Nanobody substitutions against a GIY-YIG domain-containing protein

The target is a GIY-YIG domain-containing protein: MDTHYVYILTNKSHTVLYVGRSKQLKQRLIQHKNNSTSTFTGKYNVHKLVYFETTKYVNNSIKRERQIKKWKREWKINLINGLNPDWKDLSEYI

The starting nanobody is: EVQLVESGGGLVQPGGSLRLSCAASGFLLGFYLLSWVRQAPGKGLEWIGTIRGDGSIYYNPSLKSLVTISRDNSKNTLYLQMNSLRAEDTATYYCAADVDIYAPPSSLDYDYWGQGTTVTVSS

Predicted complex (target, then binder):
Amino acid sequence: MDTHYVYILTNKSHTVLYVGRSKQLKQRLIQHKNNSTSTFTGKYNVHKLVYFETTKYVNNSIKRERQIKKWKREWKINLINGLNPDWKDLSEYI
Amino acid sequence: EVQLVESGGGLVQPGGSLRLSCAASGFLLGFYLLSWVRQAPGKGLEWIGTIRGDGSIYYNPSLKSLVTISRDNSKNTLYLQMNSLRAEDTATYYCAADVDIYAPPSSLDYDYWGQGTTVTVSS
Repeated sequence: MDTHYVYILTNKSHTVLYVGRSKQLKQRLIQHKNNSTSTFTGKYNVHKLVYFETTKYVNNSIKRERQIKKWKREWKINLINGLNPDWKDLSEYI
Repeated sequence: EVQLVESGGGLVQPGGSLRLSCAASGFLLGFYLLSWVRQAPGKGLEWIGTIRGDGSIYYNPSLKSLVTISRDNSKNTLYLQMNSLRAEDTATYYCAADVDIYAPPSSLDYDYWGQGTTVTVSS
């Protein structure tokens, strides 16, 4: 079964939001934590998974990632709060 | 491991009400497409309704007046409230989850299924 993720990461203080997509989200999260400071997620310590969506079709994930990236910060926060109001790290659930 | 366990089934009188529960473990159910489906004895699967992560709920039009789907993400539990039950509502009731949150609500092609809970409506 092919699973494609669209996800949102944040830093410890919840001041930065990063939107991404991945076929292998667990492996991708490990990469984000191990990235050098030359990458966005490494530079700003944006490693906490606070939201994700899944689909079986890569095109849906591409369209959704583009859509969410364009959203105002408030809309991204509303998406997170709808399912993860405590902003817990969700990495153990993927 | 992903697991869905239905409960709350049993014997109920015609006209009665019943609330079914579906407890999830191994995943956060609110992040997936979730459905209730039933199968009456000797019949095929019948889609009851679907709730998406954004809270949007879709019902089988023939059942809409009889059922209400809700979700409590803090308890990782999906609910089906059924009212005004009749003999024709006798069935095994399943909850199911689809990792593809964009799937059509009534697809019946779900990735994870519970074992079902049996509801018998009899006088």

All structures and binding outcomes here are computer predictions, not measurements.

What does p.Asp100Asn do to the starting nanobody? Asp100, in CDR3, hydrogen-bonds to target Thr55 and rests against Thr55, Lys56 and Tyr57.

Prediction: The modelled interaction gets much weaker, so the starting design remains the current lead. The variant cannot be placed reliably. Asparagine has a similar shape but no charge, suggesting that negative charge matters beside target Lys56.

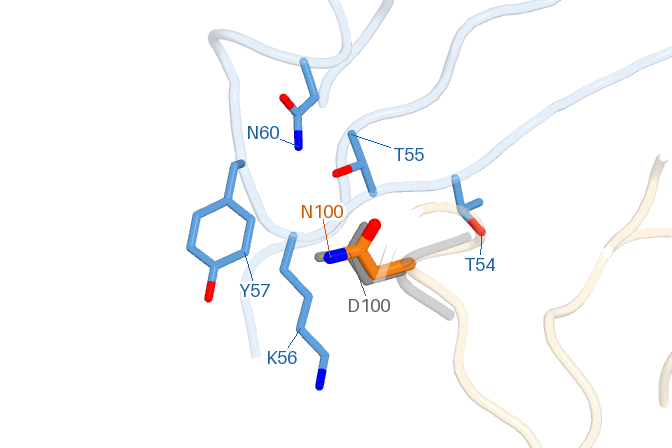
Binder p.Asp100Asn is overlaid on the earlier pose, old side chain gray and new orange, with target Thr54, Thr55, Lys56, Tyr57 and Asn60 in blue. Only one of the repeated predictions is pictured each time, with dashes for its possible hydrogen bonds; the description keeps to bonds found in a majority of the models.

How does p.Tyr102Gln fare? This CDR3 tyrosine hydrogen-bonds to target Glu53 and lies against Thr55 and Asn60.

Prediction: It ranks far worse, with no dependable binding arrangement. Glutamine can form hydrogen bonds, but probably lacks the ring's reach and packing surface.

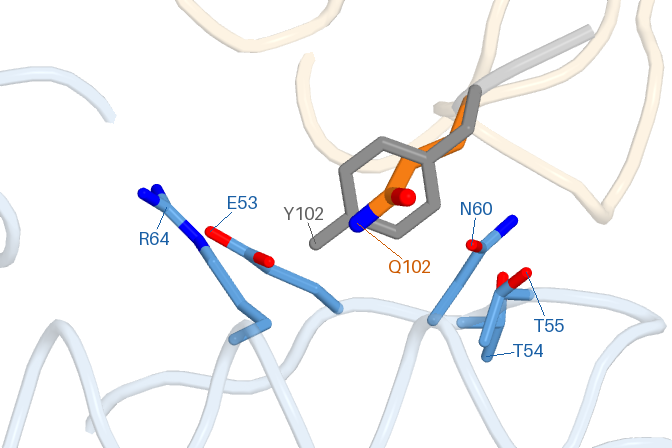
Binder p.Tyr102Gln is shown with target Glu53, Thr55, Asn60 and Arg64.

What follows from p.Ile101Leu? In CDR3, Ile101 leans on target Glu53 and shares a backbone-to-backbone hydrogen bond with Thr54.

Prediction: The variant is a poorer predicted binder, and its placement is uncertain. Leucine is the same size, so isoleucine's branching near the backbone may help shape this stretch.

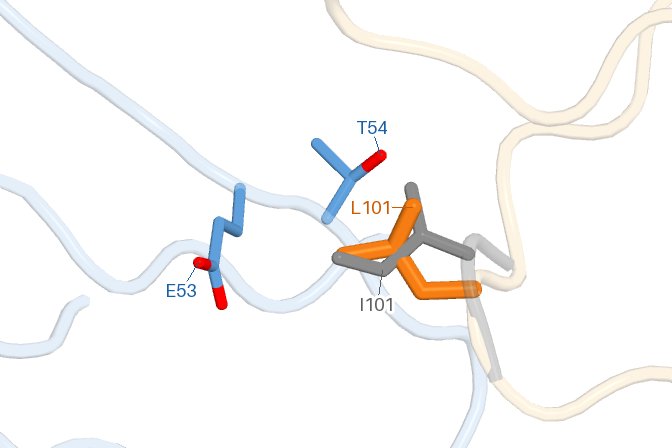
Binder p.Ile101Leu appears beside target Glu53 and Thr54.

What happens with p.Leu28Gly, at a CDR1 leucine that sits against target Tyr93?

Prediction: The modelled interface deteriorates sharply, leaving no trustworthy pose. Glycine removes the hydrophobic side chain and may also loosen the loop.

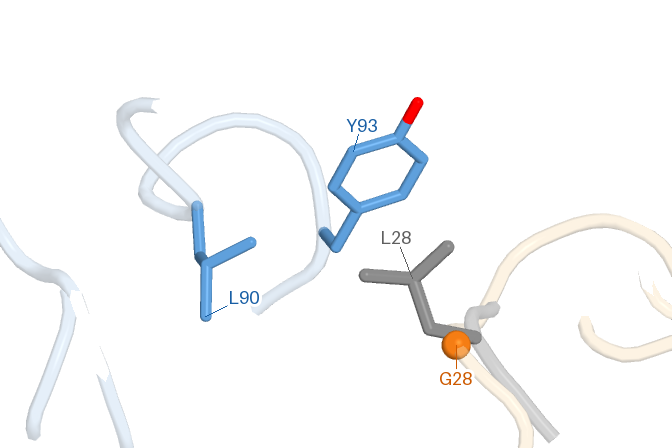
Binder p.Leu28Gly is overlaid on the earlier pose near target Leu90 and Tyr93.

How does p.Tyr102Phe compare with the current lead? The binder's tyrosine hydrogen-bonds to target Glu53 and contacts Thr55 and Asn60.

Prediction: It ranks worse, and its contacts cannot be assigned with confidence. Phenylalanine lacks only the hydroxyl, pointing to a role for the bond to target Glu53. The loss is smaller than with glutamine, so the ring probably contributes too.

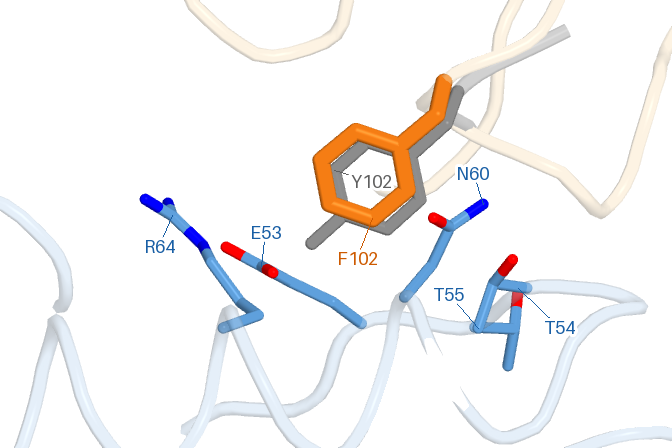
Binder p.Tyr102Phe is drawn with target Glu53, Thr55, Asn60 and Arg64.

What is the effect of p.Asp109Gly, at a CDR3 aspartate that only grazes target Lys56?

Prediction: The modelled interface improves, and this variant becomes the current lead. Gly109 also just grazes target Lys56, so the contacts do not explain the gain. Glycine's flexibility may let the loop settle more comfortably.

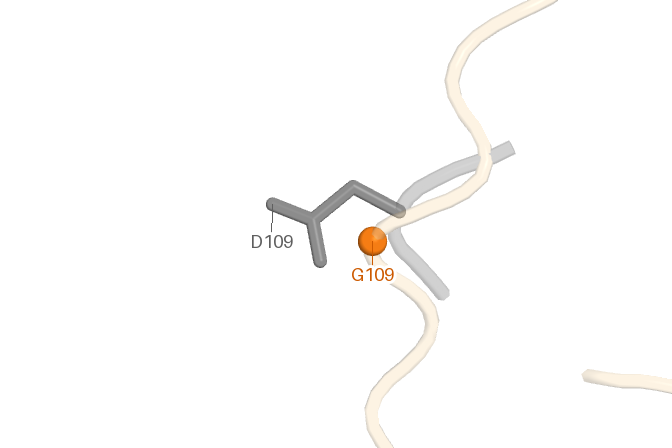
Binder p.Asp109Gly is shown with no target residue near enough to draw.

What comes of adding p.Tyr112Asn? This CDR3 tyrosine makes only marginal contact with target Met1.

Prediction: It ranks better, and Asn112 joins Gly109 in the current lead. The asparagine has no consistent target contact, and binder Val99 loses its packing against target Met1. Neither change accounts for the improvement, which may arise within the loop.

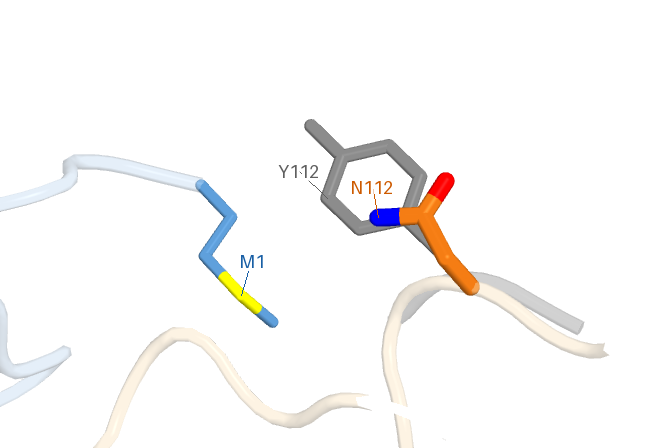
Binder p.Tyr112Asn appears with target Met1.

Where does p.Phe27Tyr rank? Phe27, in CDR1, lightly brushes target Tyr93.

Prediction: It ranks far worse than the current lead. The tyrosine brushes the same target residue, leaving the drop unexplained by contacts. The added hydroxyl might disturb how CDR1 sits against the rest of the nanobody.

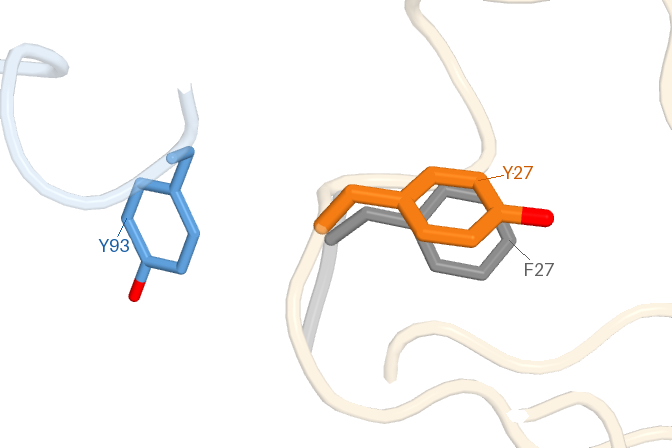
Binder p.Phe27Tyr is shown near target Tyr93.

What does p.Phe31Ile do? This CDR1 phenylalanine nestles among target Tyr51, Phe52, Leu83 and Leu90.

Prediction: Predicted affinity decreases steeply, and no reliable pose emerges. Isoleucine is hydrophobic too, but its shorter, branched side chain probably cannot cover this patch as a flat ring does.

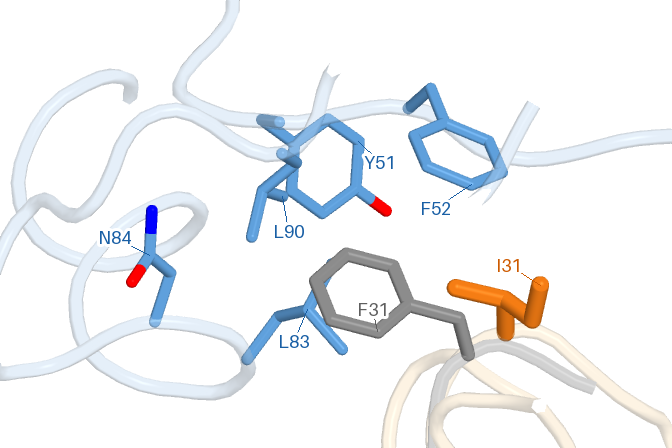
Binder p.Phe31Ile is drawn with target Tyr51, Phe52, Leu83 and Leu90.

And p.Phe31Arg, which replaces the same binder ring against target Tyr51, Phe52, Leu83 and Leu90?

Prediction: This trial gives a much poorer predicted binder, with an uncertain position on the target. Burying a charge among these largely nonpolar side chains is likely to be costly.

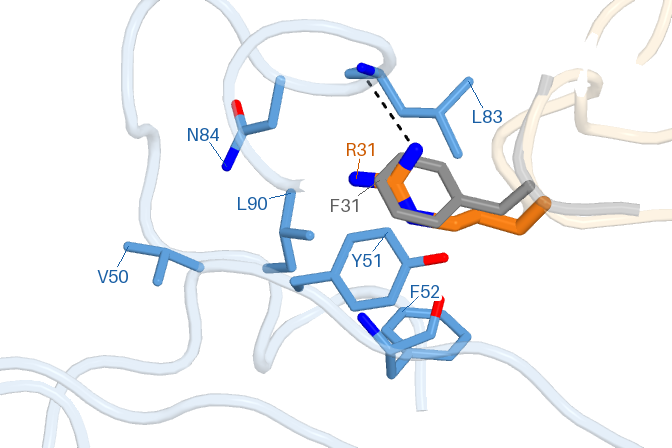
Binder p.Phe31Arg appears with target Val50, Tyr51, Phe52, Leu83 and Leu90.

How does the current lead respond to p.Gly30Pro? Gly30, in CDR1, scarcely reaches target Leu83.

Prediction: The modelled interaction gets far weaker, and the binding geometry is unresolved. So faint an original contact explains little. Proline may force a backbone shape that displaces the binder's neighbouring Phe31.

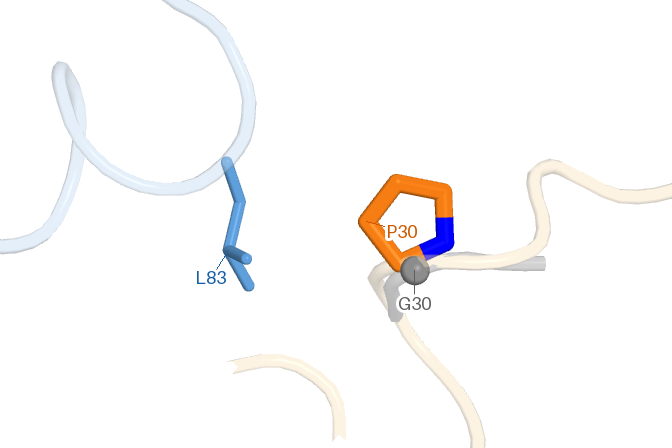
Binder p.Gly30Pro is shown beside target Leu83.

What results from p.Tyr102Asp? In the current lead, Tyr102 hydrogen-bonds to target Glu53 and lies against Thr55, Asn60 and now Arg64.

Prediction: The modelled interface deteriorates greatly, and the new contacts are uncertain. Although aspartate could in principle pair with target Arg64, it gives up the ring and may be repelled by target Glu53.

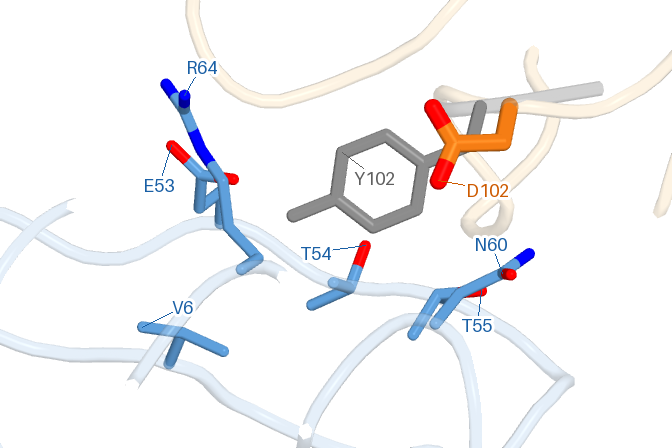
Binder p.Tyr102Asp is drawn with target Glu53, Thr55, Asn60 and Arg64.

What about p.Tyr102Leu, at the same binder tyrosine that bonds to target Glu53 and meets Thr55, Asn60 and Arg64?

Prediction: It ranks far worse and cannot be positioned with confidence. Hydrophobicity alone seems insufficient here, since leucine offers neither an aromatic face nor a hydroxyl.

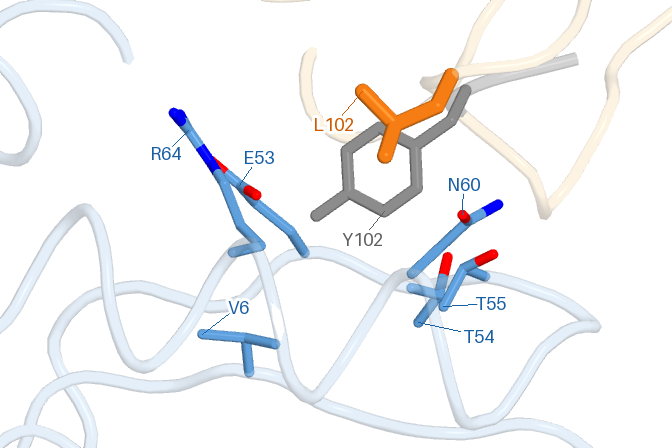
Binder p.Tyr102Leu appears with target Glu53, Thr55, Asn60 and Arg64.

How does p.Phe31Trp fare where the binder's phenylalanine meets target Tyr51, Phe52, Leu83 and Leu90?

Prediction: Expected affinity decreases sharply, with no credible pose. Tryptophan is aromatic but may be too bulky. Together with the isoleucine and arginine trials, this suggests that the patch selects for size and shape as well as hydrophobicity.

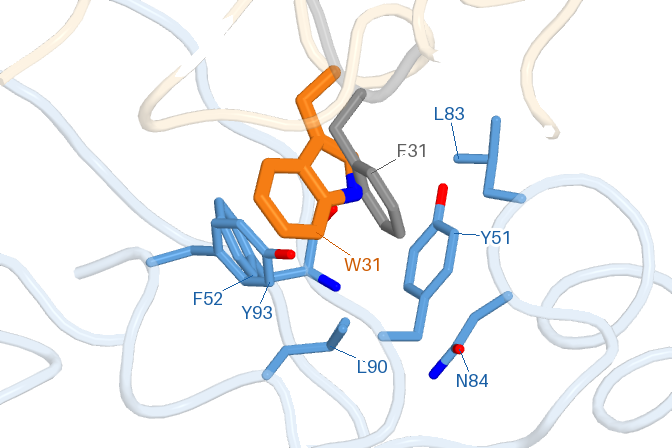
Binder p.Phe31Trp is shown with target Tyr51, Phe52, Leu83, Leu90 and Tyr93.

What does p.Asp100Asn do now that the binder carries Gly109 and Asn112? Asp100 still hydrogen-bonds to target Thr55 and rests against Thr55, Lys56 and Tyr57.

Prediction: The modelled interaction again gets much weaker, and placement is unreliable. The apparent need for negative charge here persists despite the other CDR3 substitutions.

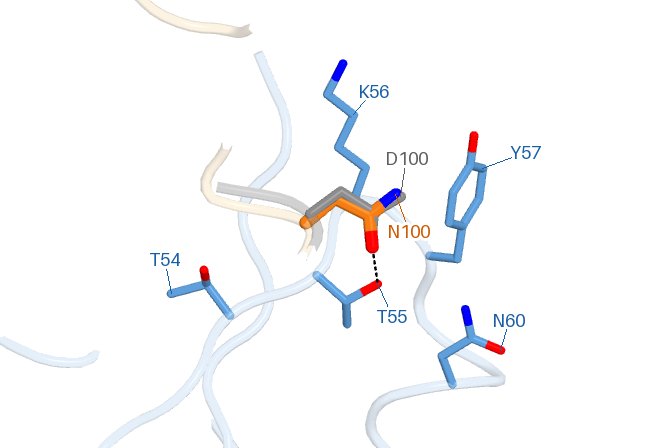
Binder p.Asp100Asn is drawn with target Thr54, Thr55, Lys56, Tyr57 and Asn60.

What happens with p.Gly53Pro? The binder's Gly53, in CDR2, scarcely reaches target Leu83.

Prediction: The variant is a better predicted binder and becomes the current lead, keeping Gly109 and Asn112. Proline's contact with target Leu83 is just as faint, so contacts offer no explanation. It may stiffen CDR2 in a shape that suits binding.

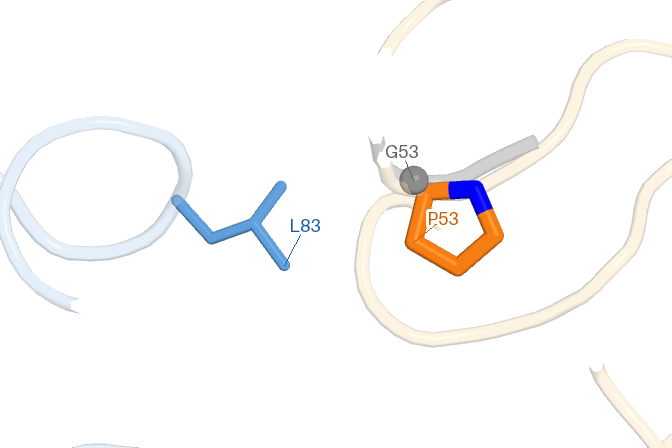
Binder p.Gly53Pro is shown beside target Leu83.

What is the effect of p.Ile101Asn? The binder's isoleucine leans on target Glu53 and pairs its backbone with that of target Thr54.

Prediction: It ranks worse. Asparagine keeps the backbone pairing, rests against target Thr54 and adds hydrogen bonds to it, including to its backbone, but loses the packing against target Glu53. The new bonds may not repay the cost of shedding water. Since leucine also ranks worse, isoleucine's shape probably matters along with its nonpolar character.

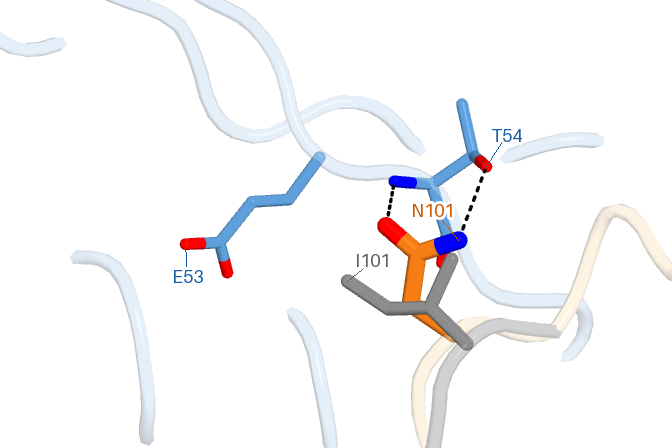
Binder p.Ile101Asn appears with target Glu53 and Thr54.

How does p.Leu28Tyr compare, replacing the CDR1 leucine that sits against target Tyr93?

Prediction: The modelled interface deteriorates severely, and no dependable arrangement is found. The larger ring may crowd the site. Given the glycine result, a medium-sized hydrophobic side chain seems to fit best.

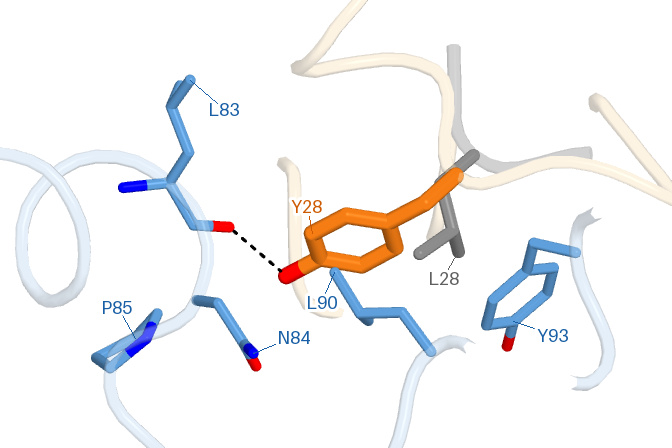
Binder p.Leu28Tyr is drawn with target Leu83, Asn84, Pro85, Leu90 and Tyr93.

The best design overall carries p.Gly53Pro/p.Asp109Gly/p.Tyr112Asn: EVQLVESGGGLVQPGGSLRLSCAASGFLLGFYLLSWVRQAPGKGLEWIGTIRPDGSIYYNPSLKSLVTISRDNSKNTLYLQMNSLRAEDTATYYCAADVDIYAPPSSLGYDNWGQGTTVTVSS

It ranks far better than the start and has a confidently predicted interface. In this complex, the backbone of binder Gly109 hydrogen-bonds to target Lys56. Binder Val99 again contacts target Met1 and also pairs its backbone with that of target Thr55.

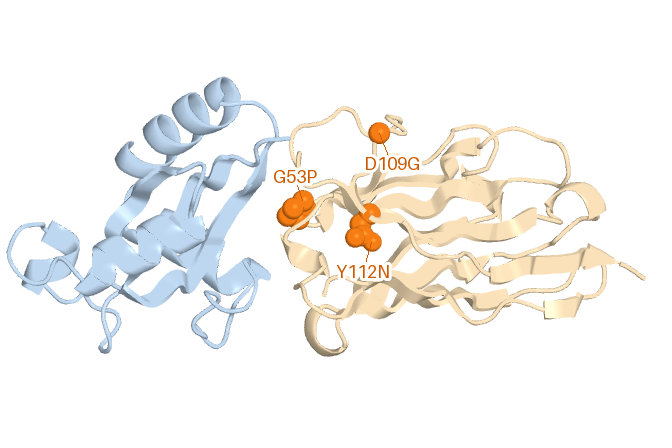
The whole final complex shows the target in pale blue and the binder in pale orange, with side chains that differ from the start as orange spheres.

What does this target want from a binder? In CDR1, the predictions favor closely fitted hydrophobic side chains: Phe31 against target Tyr51, Phe52, Leu83 and Leu90, and Leu28 against target Tyr93. In CDR3, they favor a negatively charged Asp100 beside target Thr55 and Lys56, a branched, nonpolar Ile101 along target Glu53 and Thr54, and Tyr102, with a hydroxyl for target Glu53 and a ring for target Thr55, Asn60 and Arg64. Binder Asp98 and Asp111 form salt bridges to target Lys56, and binder Tyr32 and Val99 add packing, though no trial tests these positions.

The predictions favor keeping that core and adjusting its margins, as with binder Pro53, Gly109 and Asn112. They argue against resizing binder residues 28 and 31, neutralizing Asp100, stripping Tyr102 of its ring or hydroxyl, or trading Ile101 for extra hydrogen bonds. Light contact does not make a position safe to change: in CDR1, both p.Phe27Tyr and p.Gly30Pro greatly decrease predicted affinity.